How does a binder grip a surface made largely of β-strands, with aromatic rings exposed among polar and charged side chains? The rings offer nonpolar area to bury, but any polar group covered along with them gives up water and needs a new partner. This is the problem posed by our target, a bacterial DUF1905 domain-containing protein.

Target sequence: MDEYERKIKAKVWLYPGPSPWYFITIPEKNSLEIKKKFGAFHRGWGSIPVRIRLGLTNWDTSIFWEKKGTYILPIKKSVRASEKITSGDTVSFTMTIQNIV

Starting nanobody: EVQLVESGGGVVQPGGSLRLSCVASRITISLFFSAWYRQTPGNQRDWLATIIGDIGTNYADSVKGRFTVSRDNAKNTVYLQMNSLRPEDTALYYCRDYSYDYWGQGTLVTVSS

Modelled complex:
Amino acid sequence: MDEYERKIKAKVWLYPGPSPWYFITIPEKNSLEIKKKFGAFHRGWGSIPVRIRLGLTNWDTSIFWEKKGTYILPIKKSVRASEKITSGDTVSFTMTIQNIV
Amino acid sequence: EVQLVESGGGVVQPGGSLRLSCVASRITISLFFSAWYRQTPGNQRDWLATIIGDIGTNYADSVKGRFTVSRDNAKNTVYLQMNSLRPEDTALYYCRDYSYDYWGQGTLVTVSS
């Protein structure tokens, strides 16, 4: 079982609209690295399961490919509250990806 | 060219239920960040519900408690379960994918006795 882990520093942004949601764009270098390493293991739906460690919080989620050619990471409300994250903040986190079997 | 396809619309009596489905035409359209809207003639599309994968959902007040959005990862399909339907729920229902900003063609729901 191969494991891929990277420390990432990126800015939080808000998708506006009737149901706004908070995201981090995985930097282009990291996105291309991830696509190169795991792109062949996408079994169809353009998303990759990840574990995120940010501050004192660990959680499982997915990153997914979007039309600009990067992965984006949604940040659930409970994490934003406990880590005091809002749009415009720069955050540092560890992202772990395991091979898909 | 059609990127998203809704289905499951039809005619139902008040108090009834329907489940709508949305599938993507391409494998790269994950529907991970998607929503349901509806439209009556002469009006803008009204937002109903949003889903982000298995992380969260949000609903418009008009449908909270009656409608449930969900996603089947294995089938890459997003659903809208509509319960306790009312005549005012009669509309053309659209699926939207936020990652690529695609809309489907709509599926008609008619609630009448």
């Amino acid at each position: 079982m191969d494991e891929y882990e990277r420390k990432i520093k990126a800015k939080v942004w808000l998708y506006p609209g009737p149901s706004p949601w908070y995201f981090i764009t995985i930097p282009e270098k990291n996105s291309l690295e991830i696509k190169k390493k795991f792109g062949a293991f996408h079994r169809g739906w353009g998303s990759i399961p990840v574990r995120i460690r940010l501050g004192l919080t660990n959680w499982d989620t997915s990153i997914f490919w979007e039309k600009k050619g990067t992965y984006i990471l949604p940040i659930k409300k409970s994490v934003r509250a406990s880590e005091k994250i809002t749009s415009g903040d720069t955050v540092s986190f560890t992202m772990t990806i395991q091979n898909i079997v | 060219e059609v990127q998203l396809v809704e289905s499951g619309g039809g005619v139902v009596q008040p108090g009834g239920s329907l489940r709508l489905s949305c599938v993507a035409s391409r494998i790269t359209i994950s529907l991970f960040f998607s929503a349901w809207y509806r439209q009556t003639p002469g009006n803008q599309r009204d937002w109903l519900a949003t889903i982000i994968g298995d992380i969260g959902t949000n609903y418009a007040d008009s449908v909270k408690g009656r409608f449930t959005v969900s996603r089947d990862n294995a089938k890459n399909t997003v659903y809208l379960q509509m319960n306790s339907l009312r005549p005012e729920d009669t509309a053309l229902y659209y699926c939207r994918d936020y990652s690529y900003d695609y809309w489907g063609q709509g599926t008609l729901v008619t609630v009448s006795s």

Numbering runs sequentially along each chain and follows no antibody scheme. All structures and binding outcomes here are computed; none has been measured. Mutations are always in the nanobody, and the residues they touch belong to the target. Each mutant is built on the best design so far, called the current lead.

## Mutant 1: R96N

Arg96, in CDR3, only grazes the target's Tyr15. Given R96N, the mutant is expected to fall short of the starting design in binding. The nanobody adopts a different pose, with Asn96 against Trp45. The arginine may help maintain the original arrangement, though its faint contact does not explain how.

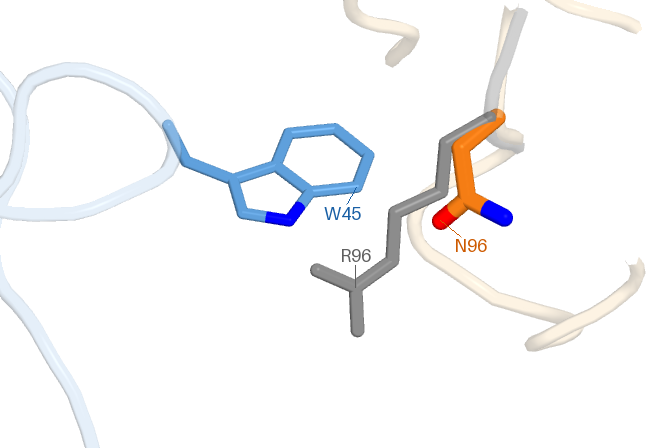
R96N near Trp45, with the old binder overlaid on the new pose; the old side chain is gray, the new one orange and target residues blue. Each close-up shows one of several predicted models, with close polar atoms joined by dashes; a bond that most other predictions lack is treated as absent in the text.

## Mutant 2: F33L+I52V+I55N

Phe33 in CDR1 rests against the target's Tyr15, Phe23 and Phe64. In CDR2, Ile52 meets Trp21 and Pro74, and Ile55 also meets Pro74. The prediction for F33L+I52V+I55N is greatly reduced binding, and no reliable pose emerges. All three mutations remove nonpolar surface, but their effects cannot be separated here.

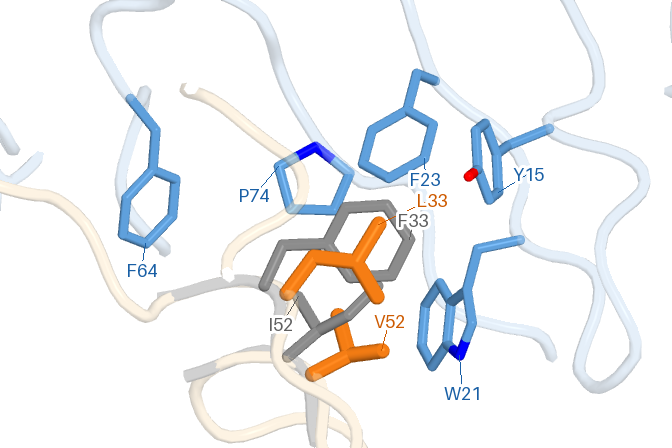
F33L and I52V with the target's Tyr15, Trp21, Phe23, Phe64 and Pro74.

## Mutant 3: F32H

Phe32, in CDR1, lies against the target's Ser62 and Phe64. The F32H mutant is modelled to bind less strongly than the current lead. His32 keeps Phe64 but loses Ser62, and the nanobody's Ser99 also leaves Phe64. The smaller, more polar ring probably covers this patch less well.

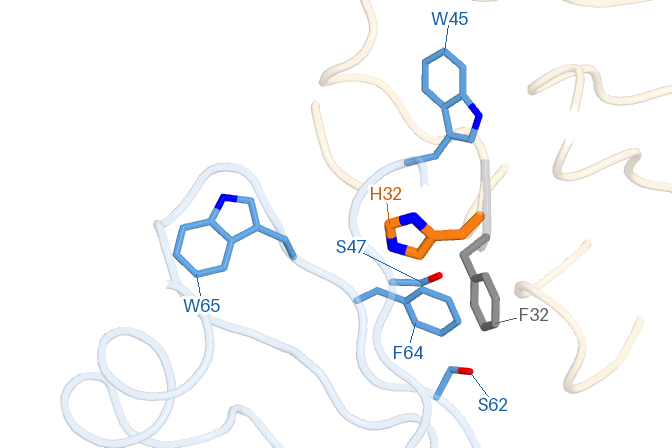
F32H with the target's Ser47, Ser62 and Phe64.

## Mutant 4: I52V

Ile52 sits against the target's Trp21 and Pro74. Predicted binding with I52V improves, and this mutant becomes the current lead. Val52 keeps both partners and adds Phe23. The nanobody's Phe33 and Thr50 now reach Trp21, giving up Phe64 and Ser19 respectively, while Phe32 trades Ser62 for Ile72. Valine is still branched and nonpolar but one carbon smaller, which may let CDR2 settle closer to the rings.

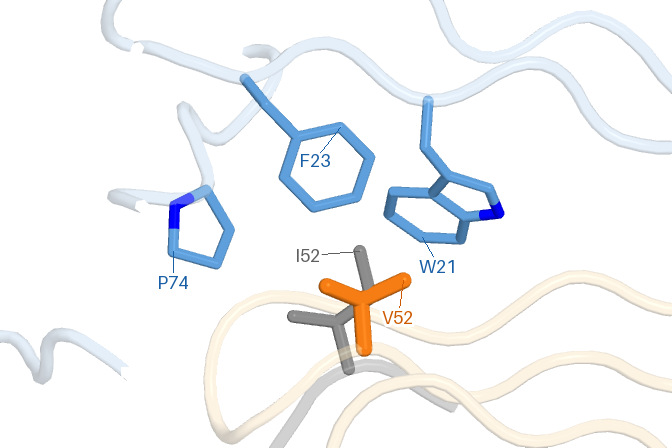
I52V with the target's Trp21, Phe23 and Pro74.

## Mutant 5: I27L+D54R+Y98K

In the current lead, Ile27 of CDR1 contacts the target's Trp45, Asp54 of CDR2 hydrogen-bonds to Thr61, and Tyr98 of CDR3 leans on Tyr15. Given I27L+D54R+Y98K, the mutant is expected to fall far short of the lead. Leu27 finds no lasting partner, and Arg54 only brushes Ser62. Lys98 still meets Tyr15, to which the nanobody's Arg96 now hydrogen-bonds, but CDR2 loses contacts with Trp21, Phe23 and Lys76. The cost may be spread across the loops.

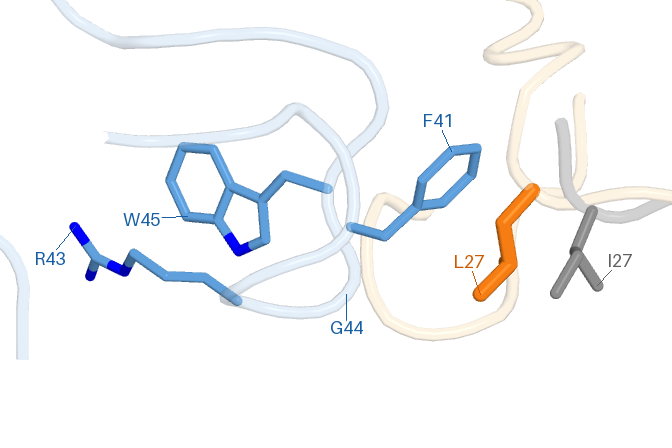
I27L with the target's Arg43, Gly44 and Trp45.

## Mutant 6: S99A

Ser99, in CDR3, makes only glancing contact with the target's Glu66 and Lys67. S99A is predicted to enhance binding, and it joins I52V in the current lead. Ala99 fits against Phe64 and Glu66 and forms a backbone-to-backbone hydrogen bond with Lys67. The nanobody's Phe32 regains Ser62 and Phe33 regains Phe64, although Asp54 loses its bond to Thr61. Removing a hydroxyl that is costly to bury probably lets the backbones approach.

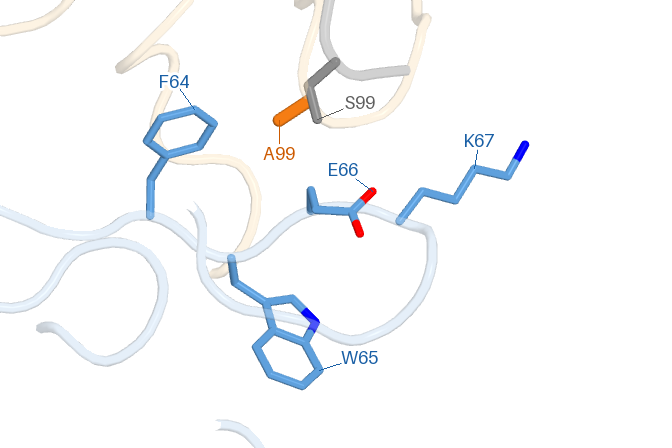
S99A with the target's Phe64, Glu66 and Lys67.

## Mutant 7: G56I

Gly56, in CDR2, scarcely reaches the target's Trp21. The G56I mutant is computed to bind less strongly than the current lead. Ile56 contacts Phe64 and Ile72, but in a different pose. The original arrangement may need glycine's small size or backbone freedom.

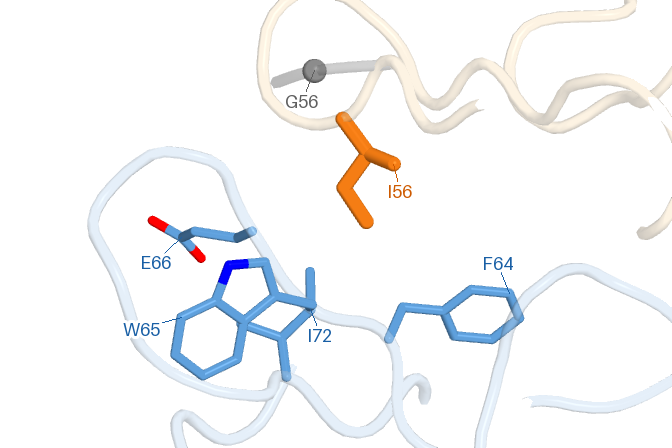
G56I near the target's Phe64 and Ile72, with the old binder overlaid on the new pose.

## Mutant 8: A99H

Ala99 touches the target's Phe64 and Glu66 and bonds to the backbone of Lys67. Predicted binding with A99H worsens sharply. His99 hydrogen-bonds to Glu66, but the Phe64 contact and the backbone bond disappear, and the nanobody's Phe32 and Phe33 lose Ser62 and Phe64 respectively. The ring seems too bulky for such a close approach.

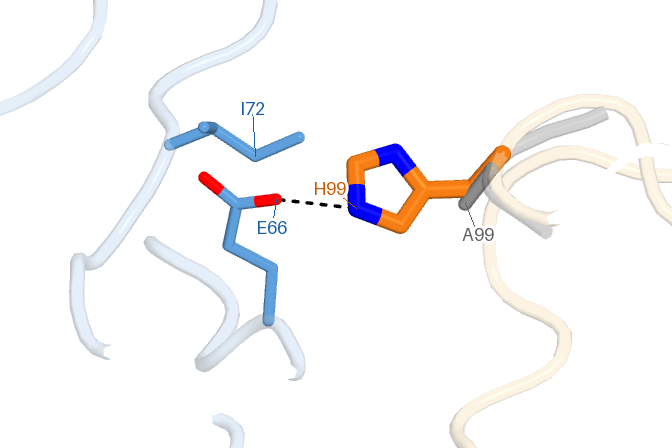
A99H near the target's Glu66 and Ile72, with the old binder overlaid on the new pose.

## Mutant 9: F33R+V52G+Y100H

Phe33 now nestles among the target's Tyr15, Trp21, Phe23 and Phe64. Val52 meets Trp21, Phe23 and Pro74, and Tyr100 of CDR3 lies along Lys67. Given F33R+V52G+Y100H, binding is expected to fall far below the current lead's, with no dependable placement of the nanobody. A charge among the rings, a cavity beside them and a smaller CDR3 ring could each contribute.

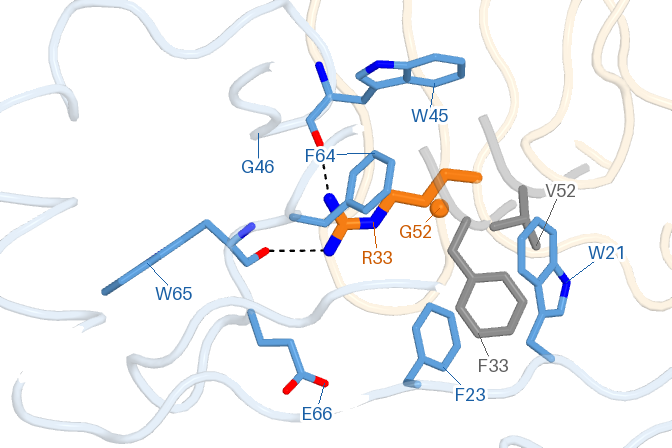
F33R and V52G with the target's Trp21, Phe23 and Phe64.

## Mutant 10: T28D

Thr28, in CDR1, is only just in touch with the target's Gly46. T28D is predicted to do essentially nothing to binding, so the current lead keeps threonine. Asp28 merely skims Trp65. This position probably stays exposed enough for a carboxylate to remain solvated.

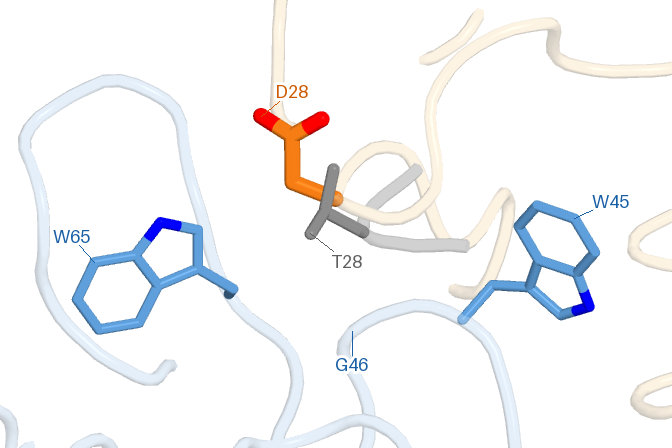
T28D with the target's Trp45, Gly46 and Trp65.

## Mutant 11: T28N+T50W+V52F

Thr28 skims the target's Gly46, while Thr50 and Val52 of CDR2 share Trp21, with Val52 also meeting Phe23 and Pro74. The T28N+T50W+V52F mutant is modelled to bind far less strongly than the current lead, and its pose is unresolved. Two large rings may overcrowd the space around Trp21, though neither is tested alone.

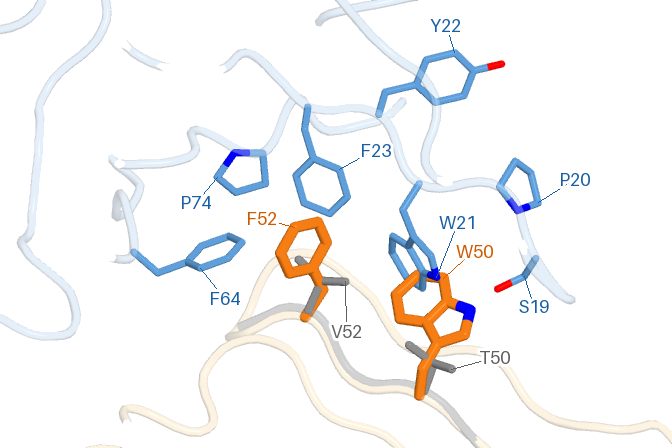
V52F and T50W near the target's Trp21, Phe23 and Pro74, with the mutant overlaid on the earlier pose.

## Mutant 12: S30Y+F33L+R96K

Ser30 of CDR1 sits against the target's Gly46, Phe33 occupies the aromatic cluster, and Arg96 grazes Tyr15. Predicted binding with S30Y+F33L+R96K worsens greatly, leaving no trustworthy complex. Tyrosine may be too large so near the target's backbone, and leucine lacks phenylalanine's flat face, but no single cause is isolated.

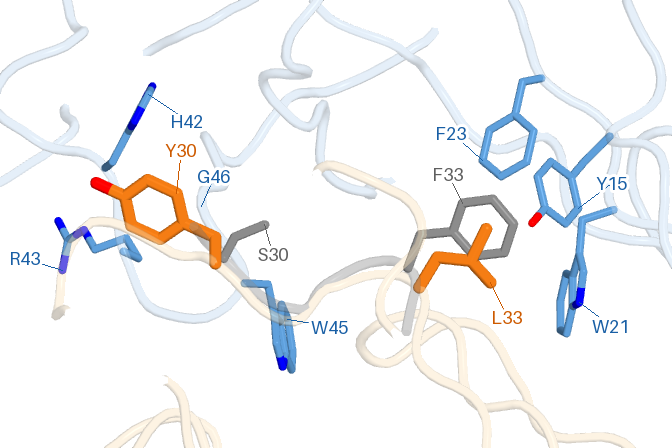
F33L and S30Y with the target's Tyr15, Phe23, Trp45 and Gly46.

## Mutant 13: Y98I

Tyr98 rests on the target's Tyr15. Given Y98I, the mutant is expected to fall far short of the current lead, and it has no settled pose. Nonpolar character alone is apparently insufficient. The tyrosine ring probably supplies a shape that isoleucine cannot, whether for meeting Tyr15 or for supporting CDR3.

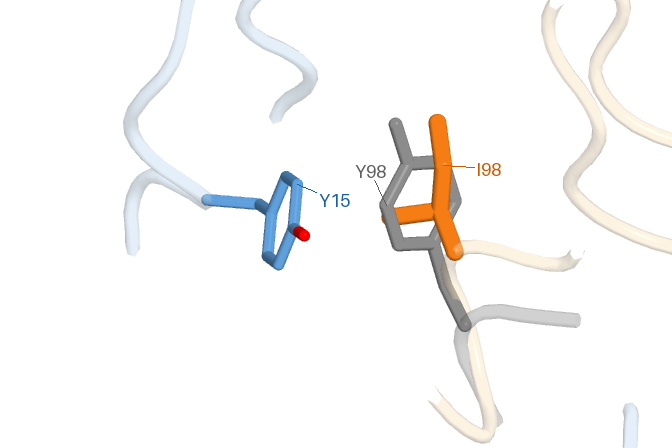
Y98I with the target's Tyr15.

## Mutant 14: F32V+G56N+N58H

Phe32 covers the target's Ser62 and Phe64, Gly56 lies at the edge of Trp21, and Asn58 of CDR2 hydrogen-bonds to Ser19. F32V+G56N+N58H is predicted to reduce binding severely, with no credible pose. Positions 32 and 56 have each been sensitive alone, so the loss cannot be pinned on the Ser19 bond.

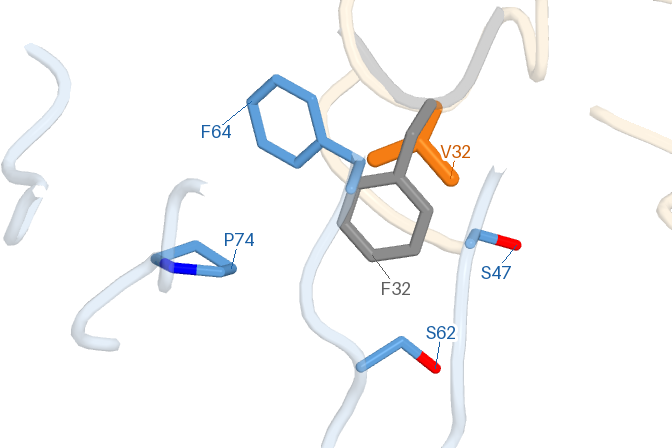
F32V near the target's Ser62, Phe64 and Pro74, with the mutant overlaid on the earlier pose.

## Mutant 15: Y100N

Tyr100 lies along the target's Lys67. The Y100N mutant is computed to bind far less strongly than the current lead. Asn100 hydrogen-bonds to the Lys67 backbone, but neighbouring Ala99 loses its own bond there and its contact with Glu66. A ring suits lysine's long aliphatic stem, and it may hold this part of CDR3 in register.

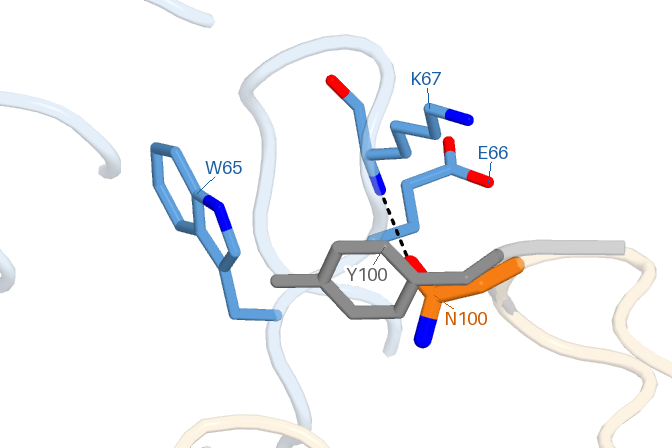
Y100N with the target's Trp65, Glu66 and Lys67.

## Mutant 16: S30N+F32P+F33L

Within CDR1, Ser30 meets the target's Gly46, Phe32 meets Ser62 and Phe64, and Phe33 fills the aromatic cluster. Predicted binding with S30N+F32P+F33L worsens drastically, and the nanobody cannot be placed with confidence. Losing both rings while proline constrains the loop is a plausible combined cause.

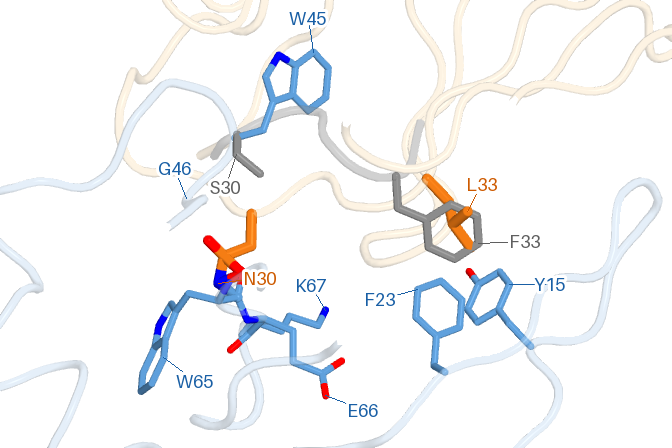
F33L and S30N with the target's Tyr15, Phe23, Trp45 and Gly46.

## Mutant 17: V52R

Val52 fits against the target's Trp21, Phe23 and Pro74. Given V52R, binding is expected to drop far below the current lead's, and no convincing pose is found. Arginine can stack on aromatic rings, but a site where valine outperforms even isoleucine probably has little room for a long, charged side chain.

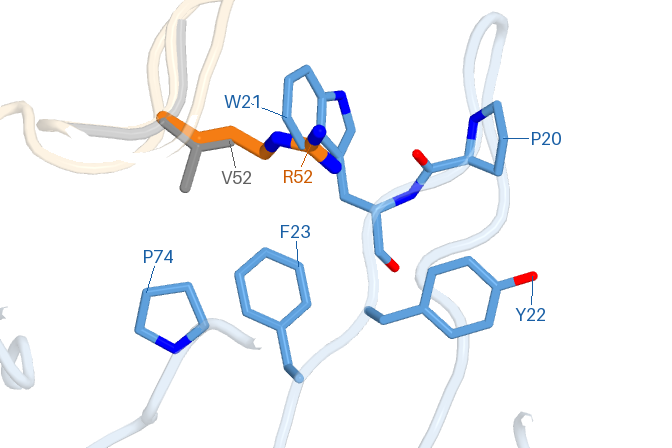
V52R near the target's Trp21, Phe23 and Pro74, with the mutant overlaid on the earlier pose.

## Mutant 18: A99Q

Ala99 sits close against the target's Phe64 and Glu66, bonded to the Lys67 backbone. A99Q is predicted to reduce binding greatly. Gln99 keeps only Glu66, and the nanobody's Ser30, Phe32 and Phe33 lose Gly46, Ser62 and Phe64 respectively. Histidine causes the same losses, which suggests that extra bulk here displaces CDR1 as well.

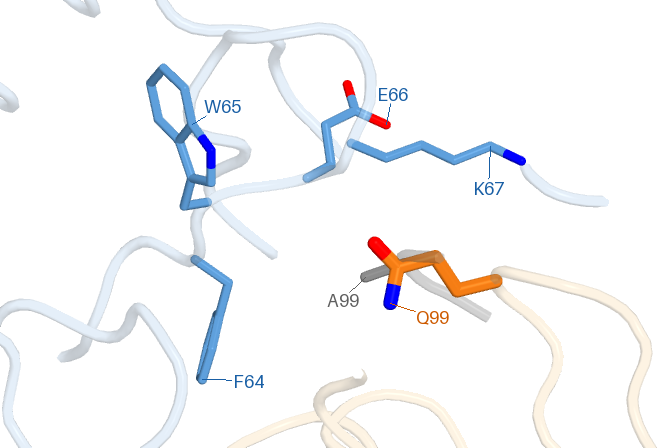
A99Q with the target's Phe64, Glu66 and Lys67.

## Mutant 19: I27G+T28D+I55Q

Ile27 now only brushes the target's loop from Arg43 to Gly46, Thr28 skims Gly46, and Ile55 contacts Pro74 and Lys76. The I27G+T28D+I55Q mutant is modelled to bind more strongly than the current lead, and replaces it.

Gly27 forms a backbone-to-backbone hydrogen bond with Gly46, and Asp28 lies against Trp45. Gln55 hydrogen-bonds to Thr61 and the backbone of Asp60. Elsewhere, the nanobody's Tyr100 gains a hydrogen bond to Trp65, while Phe33 and Thr50 let go of Trp21. Glycine may allow a closer backbone approach, and glutamine has the reach for the polar strand. T28D is neutral alone but may act differently beside glycine, so the credit stays with the set.

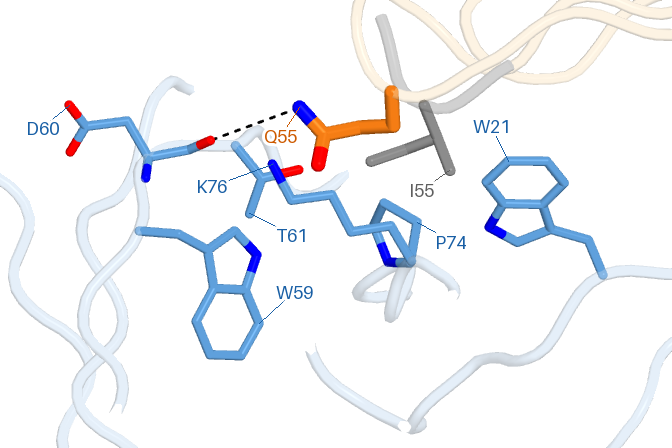
I55Q with the target's Asp60, Thr61, Pro74 and Lys76.

## What the target asks of a binder

The best design overall carries I27G+T28D+I52V+I55Q+S99A. It is predicted to bind far better than the starting nanobody, with a confidently modelled interface.

Final sequence: EVQLVESGGGVVQPGGSLRLSCVASRGDISLFFSAWYRQTPGNQRDWLATIVGDQGTNYADSVKGRFTVSRDNAKNTVYLQMNSLRPEDTALYYCRDYAYDYWGQGTLVTVSS

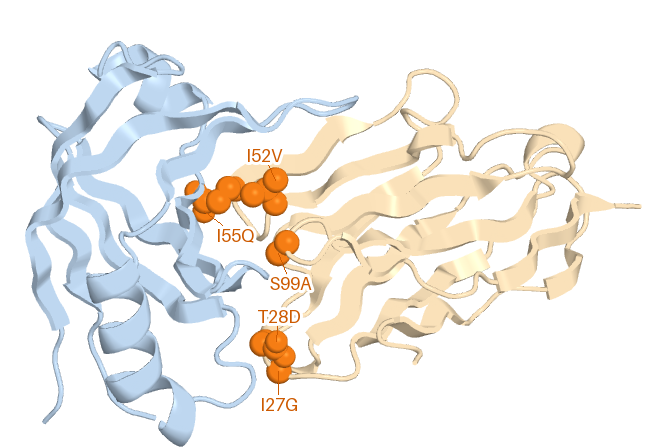
The final complex, with the target pale blue, the binder pale orange and side chains that differ from the start as orange spheres.

The predictions favor aromatic side chains at nanobody position 32, against the target's Ser62, Phe64 and Pro74; at 98, against Tyr15; and at 100, along Trp65, Glu66 and Lys67. Phe33, among the target's Tyr15, Phe23 and Phe64, also looks worth keeping, although it is only ever replaced in combination.

Beside these rings, the predictions favor small nonpolar residues: valine at 52, against the target's Trp21 and Pro74, and alanine at 99, where the backbone bonds to Lys67. At the rim they favor Gly27, Asp28 and Gln55 as a group, engaging the target's Trp45, Gly46, Asp60 and Thr61. The nanobody's Trp47 and Thr50 complete the interface on the target's loop at Pro18 and Ser19.

They disfavor bulk or charge at 52, larger polar residues at 99, loss of the interface rings, and the pose-changing mutations R96N and G56I. In these models, a new hydrogen bond does not make up for disrupting the close fit around it.